# Side-chain swaps in a nanobody against a PIN domain protein

The target, a PIN domain-containing protein from Pseudomonadota: MSNNVILDASALLVLLKNEPGADMIEPLLGRIIMSSISVSEVAASLLNSDMTLQECQEAILPFISTIVPFNEEQAFLAAELEKQIKDYDLSLADKACLALAQQMKLPLYTANKNWEKLQLEMIKIKLLLQ

The starting nanobody binder: QVQLVESGGGLVQAGGSLRLSCAASGSTDSLYWAGWYRQAPGKERELVAAIRTSRGFKYYADSVKGRFTISRDNAKNTVYLQMNSLKPEDTAVYYCAAYDVGIPTMYWGQGTQVTVSS

A model of the two together, with the target as the first chain:
């Protein structure tokens, strides 16, 4: 049985920025799956500094076991989720991450406390505390 | 700014051991992760092992677990990689790297060659 997990961009940034909650992510290394769209958000956050693209890739990629391209099935799952989440001001990247978690039936870790309120039967959401 | 200087590479027979050292100098206060990457000819650079500079948590790639040990001497600002039971597929240039969370940025050493003969 797979013990892989999905992180959204906020969760990986907690690790990369050494913010509260990073020690919850450290044991997950080697088991992390991310949507390609979430990876883009992490990279964009790091590129706002003096890092080159190559340096961003070298900081990010070793901590992610698998990057999953956003595909047709996920596009329709994300659209279907909109009915349940439209009042929560979620971005396309957030919806892509949720669609991936539903598609793969894996728990999703996030630092966004507002996601605690999401009552999505098909998706187990785990909030990074603190 | 941070400078990283590697040492300890060389030629060794399969089954042998080497110890790599990486000394950090300069403004090291916000270094968060330090570790070792390697790059074999024709392959992408891969993370081998990493250590949290403040808490000592350690990460190892699956290919080296049980054979390699990363450690840090905080007083010397030096990170070590003990490589035991070496295999020909461990042959690569090994790079010391450190992630500075304060800027942020990555710092890299010049690389040291490790060659494992069969």
């Amino acid at each position: 049985m797979s013990n892989n997990v999905i992180l959204d961009a906020s969760a990986l940034l907690v690790l990369l920025k050494n913010e509260p909650g990073a020690d919850m992510i450290e044991p997950l290394l080697g088991r992390i799956i991310m949507s390609s769209i979430s990876v883009s958000e992490v990279a964009a956050s790091l590129l706002n500094s003096d890092m080159t693209l190559q340096e961003c890739q070298e900081a990010i990629l070793p901590f992610i076991s698998t990057i999953v391209p956003f595909n047709e099935e996920q596009a329709f799952l994300a659209a279907e989720l909109e009915k349940q989440i439209k009042d929560y001001d979620l971005s396309l990247a957030d919806k892509a991450c949720l669609a991936l978690a539903q598609q793969m039936k894996l728990p999703l870790y996030t630092a966004n406390k507002n996601w605690e309120k999401l009552q999505l039967e098909m998706i187990k959401i785990k909030l990074l505390l603190q | 700014q941070v400078q990283l200087v590697e040492s300890g590479g060389g030629l060794v027979q399969a089954g042998g051991s080497l110890r790599l050292s990486c000394a950090a100098s300069g403004s090291t206060d916000s270094l968060y992760w330090a570790g070792w990457y390697r790059q074999a000819p024709g392959k992408e650079r891969e993370l081998v092992a990493a250590i949290r500079t403040s808490r000592g948590f350690k990460y190892y790639a699956d290919s080296v677990k049980g054979r390699f040990t990363i450690s840090r001497d905080n007083a010397k600002n030096t990170v070590y990689l003990q490589m035991n039971s070496l295999k020909p597929e461990d042959t690569a240039v090994y790079y010391c790297a450190a992630y500075d969370v304060g800027i942020p940025t990555m710092y890299w050493g010049q690389g040291t060659q490790v060659t494992v003969s069969s």

The mostly helical site combines the target's hydrophobic L15, L16, L29, P62 and F63 with its polar N18 and charged K17, E26 and E58. Residues are numbered sequentially along each chain, not by an antibody scheme.

All structures and changes in binding here are computed, not measured. Each design is compared with the parent sequence, the best one so far.

## W33L

What happens when leucine replaces the binder's W33, in CDR1?

The swap is predicted to be harmless, but brings no gain and is not kept. Tryptophan only grazes target L15, E26 and L29, whereas leucine rests against F63. Other binder residues gain and lose contacts, and these changes may cancel.

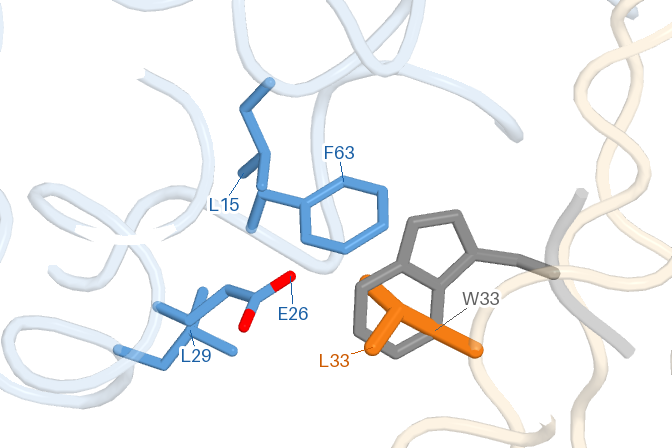
W33L, with the old side chain gray, the new one orange, and target L15, E26, L29 and F63 blue. In every panel, a dashed line is a polar contact in that particular model; some don't hold up in repeat predictions, and the text doesn't count them.

## F57V

How does valine fare in place of F57, in CDR2?

Computed binding goes down. The phenylalanine ring lies against target E26, and the valine design cannot be placed reliably on the target. A short, nonpolar side chain may offer neither the reach nor the hydrogen bonding to engage that glutamate.

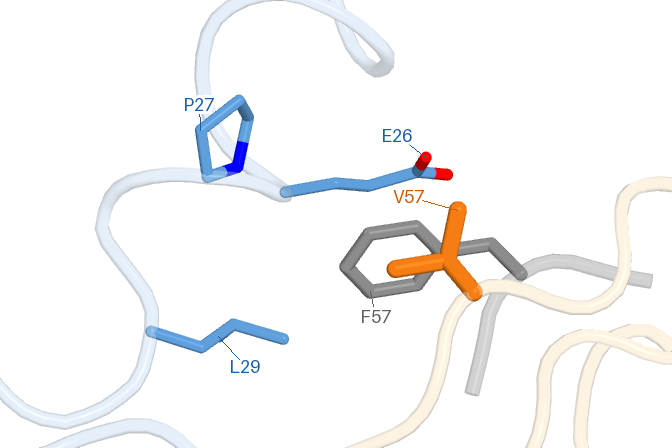
F57V beside target E26, P27 and L29.

## R55E

What does reversing the charge of binder R55 do?

The calculation disfavors it. Arginine forms a salt bridge with target E26, which a glutamate would be expected to repel. This is an inference, since the design yields no dependable bound structure.

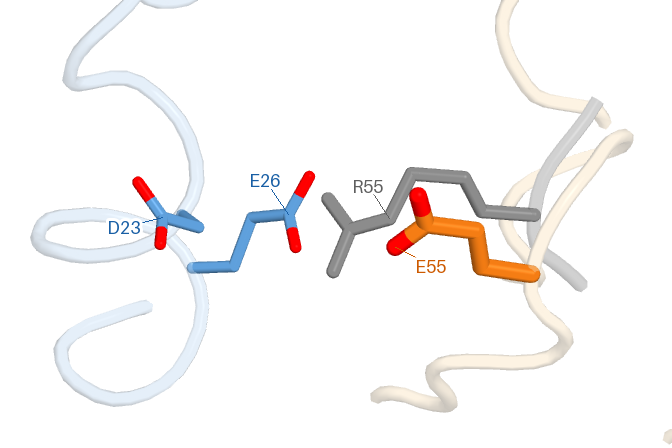
R55E near target D23 and E26.

## Y32Q and R55H

What if binder Y32 becomes glutamine while R55 becomes histidine?

The design ranks lower, and its placement is uncertain. Tyrosine fits against target L15, L16 and N18, hydrogen bonding to N18 and the L15 backbone. Losing either that ring or the arginine's salt bridge to target E26 could be responsible.

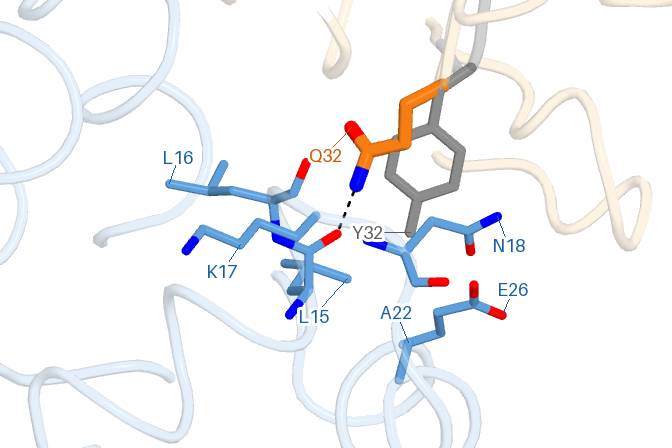
Y32Q among target L15, L16, N18 and E26.

## Y59H

Does histidine in place of the binder's Y59 make a difference?

Computed binding is about level, so the parent sequence stays. Tyrosine's contact with target L29 gives way to a hydrogen bond from histidine to the backbone of target P62, apparently an even exchange.

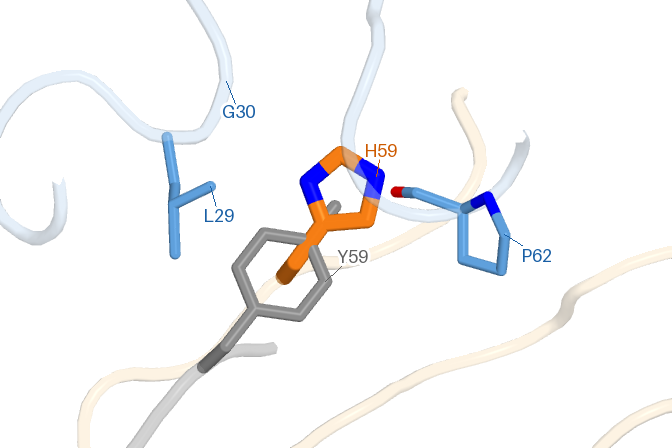
Y59H with target L29, G30 and P62.

## V101K and I103L

How does CDR3 respond to lysine at 101 and leucine at 103?

The pair is predicted to be harmful. Binder V101 leans on target K17, while I103 just brushes target S49. Putting one lysine beside another may cause repulsion, but there is no trustworthy model of the complex, and neither swap is tested alone.

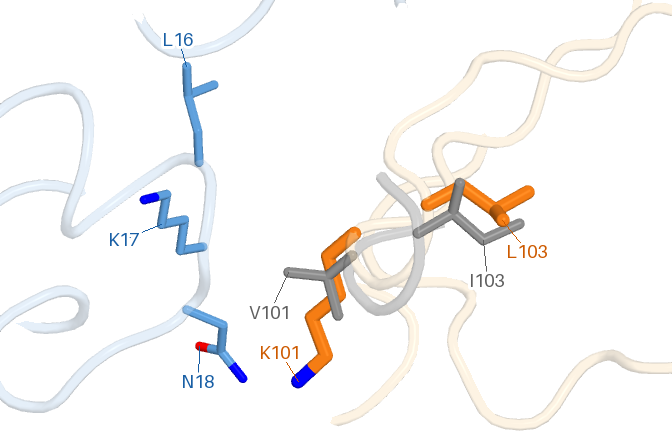
V101K and I103L with target L16, K17 and N18.

## Y99T

What comes of shortening Y99, in CDR3, to threonine?

This ranks lower and leaves the binding arrangement unresolved. Tyrosine sits against target L16 and hydrogen bonds to its backbone. Threonine is probably too short to do either, a loss that seems to matter in this parent sequence.

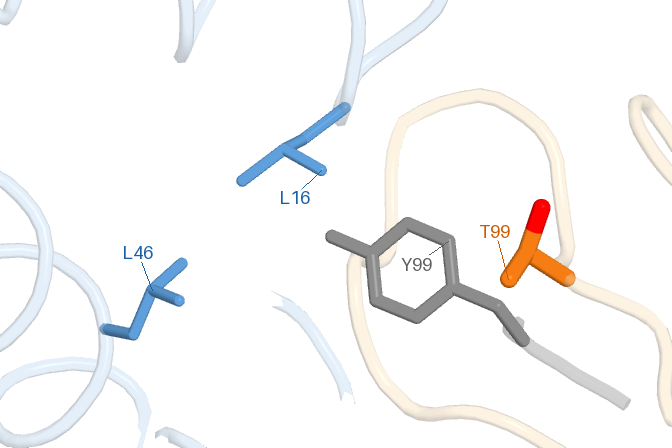
Y99T near target L16 and L46.

## Y59E and V101G

What about glutamate at binder position 59 with glycine at 101?

Computed binding falls, and no convincing complex emerges. The swaps remove the side chains that meet target L29 and K17, respectively. A charge beside leucine or a more flexible CDR3 could each carry a cost.

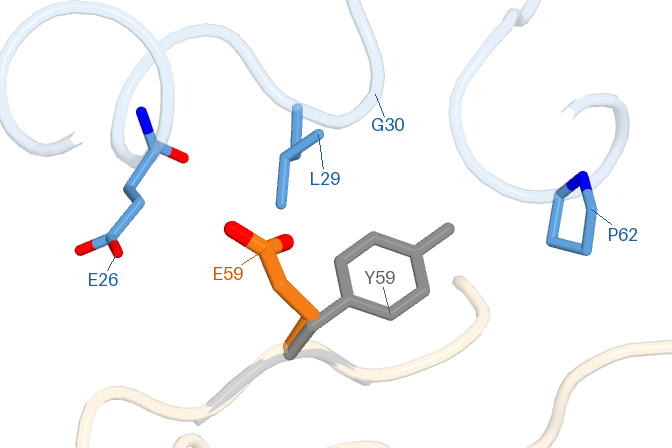
Y59E, laid onto the earlier design's pose, with target E26, L29, G30 and P62.

## R55N and M106G

How does the binder fare with asparagine at 55 and glycine at 106?

The combination is disfavored by the calculation. It gives up arginine's salt bridge to target E26 and methionine's contact with target E55 and A59. Either loss might explain the result, and the new contacts are too uncertain to read.

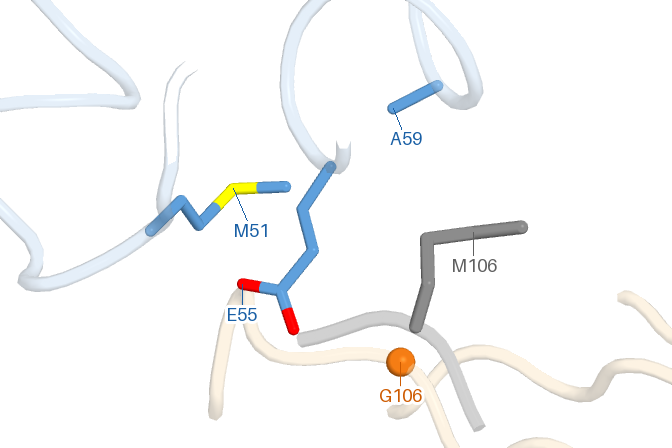
M106G with target M51, E55 and A59.

## R52F and V101E

What happens with phenylalanine at binder position 52 and glutamate at 101?

Computed binding goes up, and this design becomes the parent sequence. R52 makes a salt bridge to target E26 and a hydrogen bond to N18. Phenylalanine forgoes both, but stays against E26 and reaches target L29 and F63. At 101, contact moves from target K17 to N18. Binder Y32 trades its hydrogen bond to the target's L15 backbone for one to E26, and binder R55 gains one to N18. Covering hydrophobic surface plausibly helps, though the two swaps cannot be judged separately.

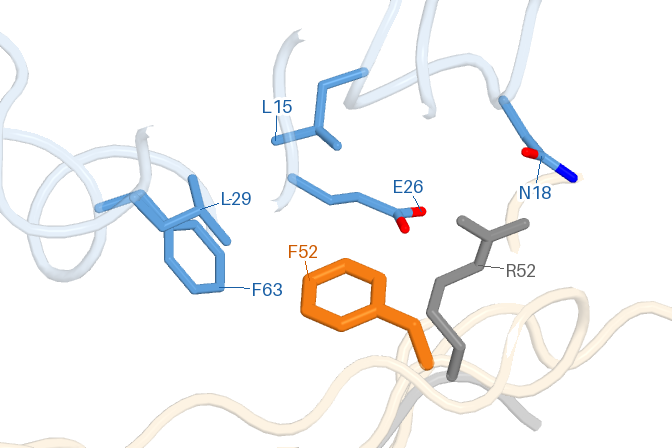
R52F amid target L15, N18, E26, L29 and F63.

## W33L and F57N

What if leucine returns at binder position 33, now with asparagine at 57?

The design ranks far higher, and both swaps are carried forward. W33 touches target F63 in this parent sequence, and leucine meets both F63 and L29. Asparagine keeps the phenylalanine's contacts with target E26 and P27 and adds a hydrogen bond to E26, as does binder S54.

Polar groups around the glutamate and nonpolar ones beside it look like a good match. W33L alone is neutral in the starting binder, which hints at a role for N57, but the surroundings now differ.

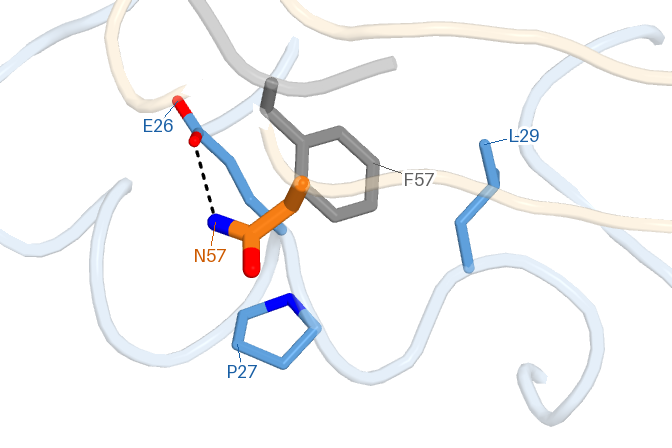
F57N beside target E26, P27 and L29.

## Y59T and Y99G

What follows when binder Y59 becomes threonine and Y99 becomes glycine?

The ranking hardly moves, and neither swap is kept. Threonine stays against target L29, lets go of G30, and hydrogen bonds to the backbone of P27 and L29. Glycine loses the tyrosine's hold on target L16, A59 and F63, while binder Y32 shifts to bond with the L15 and L16 backbone. These new bonds may offset the missing ring.

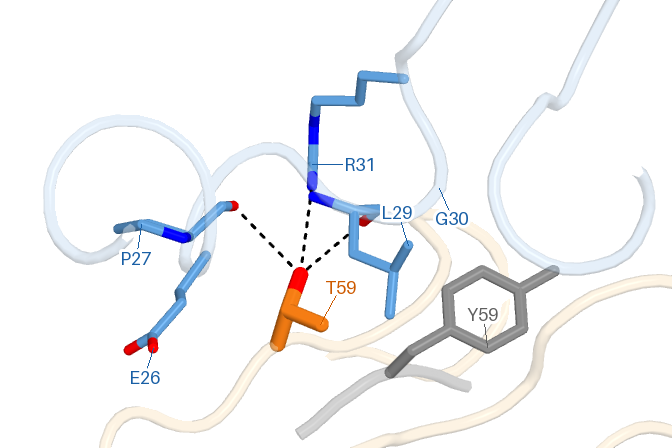
Y59T with target E26, P27, L29, G30 and R31.

## F52I and N57F

How does isoleucine at binder position 52 combine with a return to phenylalanine at 57?

Computed binding drops sharply, with no reliable fit to the target. Isoleucine may be unable to span target L15, E26, L29 and F63 as F52 does, and phenylalanine cannot supply N57's hydrogen bond to E26. Each swap's share is unknown.

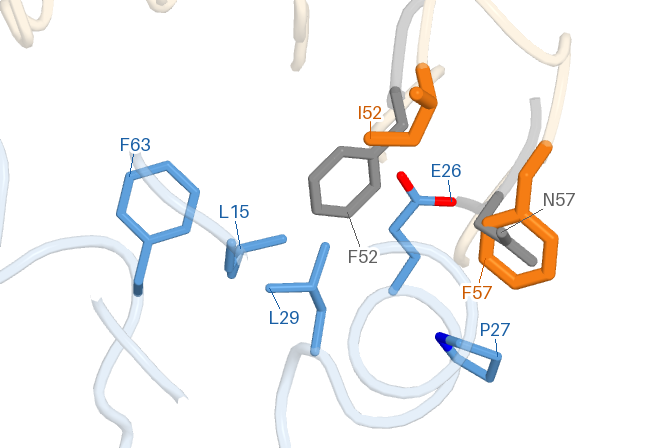
F52I and N57F with target L15, E26, P27, L29 and F63.

## P104M

What does methionine do in place of P104, in CDR3?

It is favored by the calculation and joins the parent sequence. Proline touches target M51, whereas methionine extends to K17 and L46. Binder W108 regains close contact with target E58, although L33 slips from target L29 and N57 loses its hydrogen bond to E26. The longer, flexible side chain probably fills this part of the surface better.

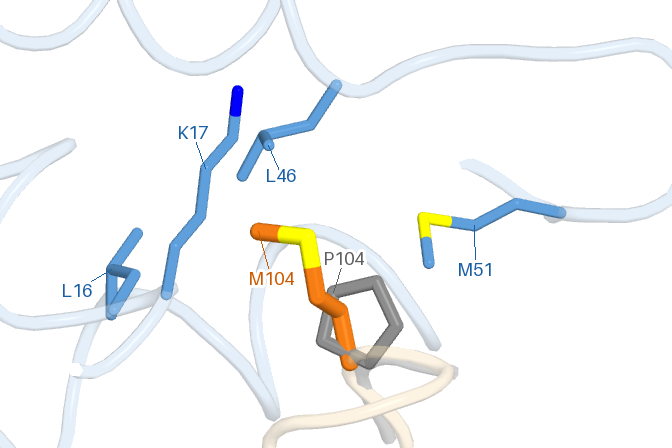
P104M among target L16, K17, L46 and M51.

## Y32M and R55K

What is the effect of methionine at binder position 32 with lysine at 55?

Together they are predicted to be very harmful. Tyrosine contacts target L15, N18 and E26 and hydrogen bonds to the latter two, while methionine merely rests on N18. Lysine forms a salt bridge with target D23 in place of arginine's with E26. Binder F52 also leaves target L15 and F63, suggesting wider disruption.

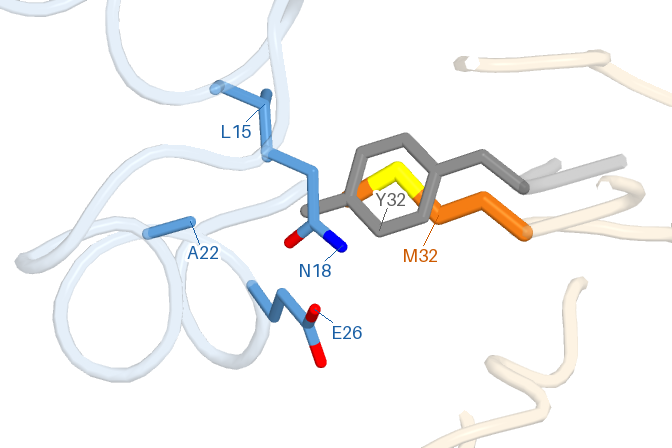
Y32M with target L15, N18, A22 and E26.

## Y32N

And how does asparagine alone fare at binder position 32?

It ranks far lower. Asparagine scarcely reaches target N18 and E26, losing the tyrosine's hydrogen bonds and its contact with L15. Binder R55, N57 and E101 gain hydrogen bonds, while W108 comes away from target E58. Polarity alone seems insufficient here without the ring's length and surface.

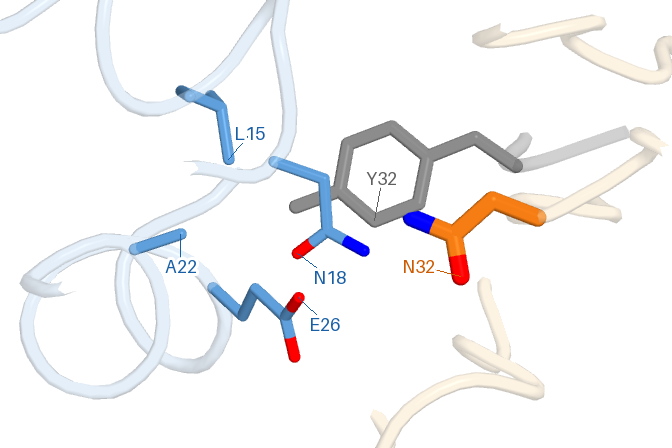
Y32N with target L15, N18, A22 and E26.

## L33I and Y99L

What if binder L33 becomes isoleucine and Y99 becomes leucine?

Computed binding goes down. Isoleucine preserves the contact with target F63. Leucine at 99 still meets target L16, but loses the hydrogen bond to its backbone and the contacts with A59 and F63. Hydrogen bonds from binder Y32 to target N18 and from binder S54 to target E26 also vanish, though others form. Position 99 changes more visibly, but either swap could contribute.

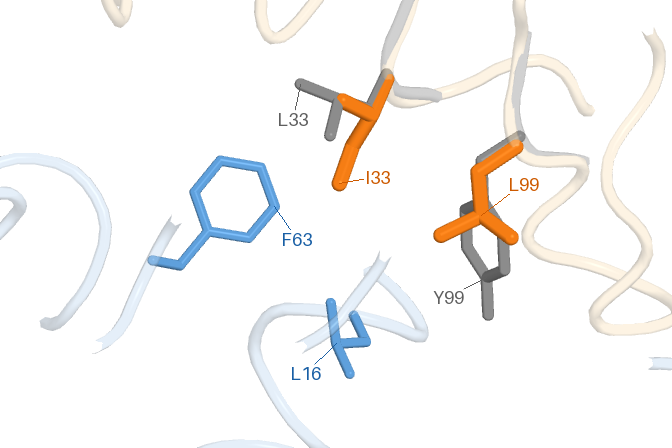
Y99L and L33I, with the old binder laid onto the new pose, near target L16 and F63.

## The resulting nanobody

The best design overall is the one produced by P104M, which also carries W33L, R52F, F57N and V101E. It ranks far above the start, and its interface is predicted with confidence.

Its sequence: QVQLVESGGGLVQAGGSLRLSCAASGSTDSLYLAGWYRQAPGKERELVAAIFTSRGNKYYADSVKGRFTISRDNAKNTVYLQMNSLKPEDTAVYYCAAYDEGIMTMYWGQGTQVTVSS

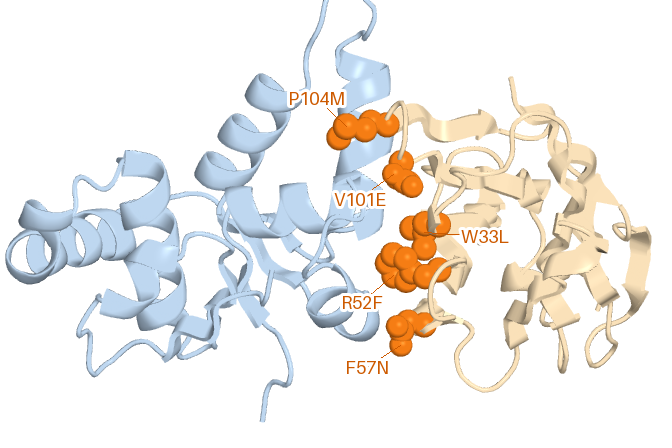
The whole final complex, with the target pale blue, the binder pale orange and side chains that differ from the start as orange spheres.

## What does this target want from a binder?

The predictions favor hydrophobic cover for target L15, L29 and F63, together with polar partners for E26 and N18. Binder F52 and L33 provide that cover, although each enters with a second swap. Binder Y32, S54, R55 and N57 surround target E26, and E101 lies against N18. Tyrosine at 32 and arginine at 55 look worth keeping, since every design that replaces either ranks lower.

In CDR3, the calculation prefers methionine to proline at 104, where it reaches target K17 and L46. Binder M106 and framework W108 cover the area around target E58. Tyrosine is the safest choice at 99, though glycine is tolerated alongside Y59T. Position 59 appears more forgiving, accepting side chains that hydrogen bond to the target's backbone.

The predictions argue against a negative charge at binder position 55, valine at 57 and a short side chain at 32. Paired swaps also suggest caution with isoleucine at 52, glutamate at 59, lysine or glycine at 101, and glycine at 106.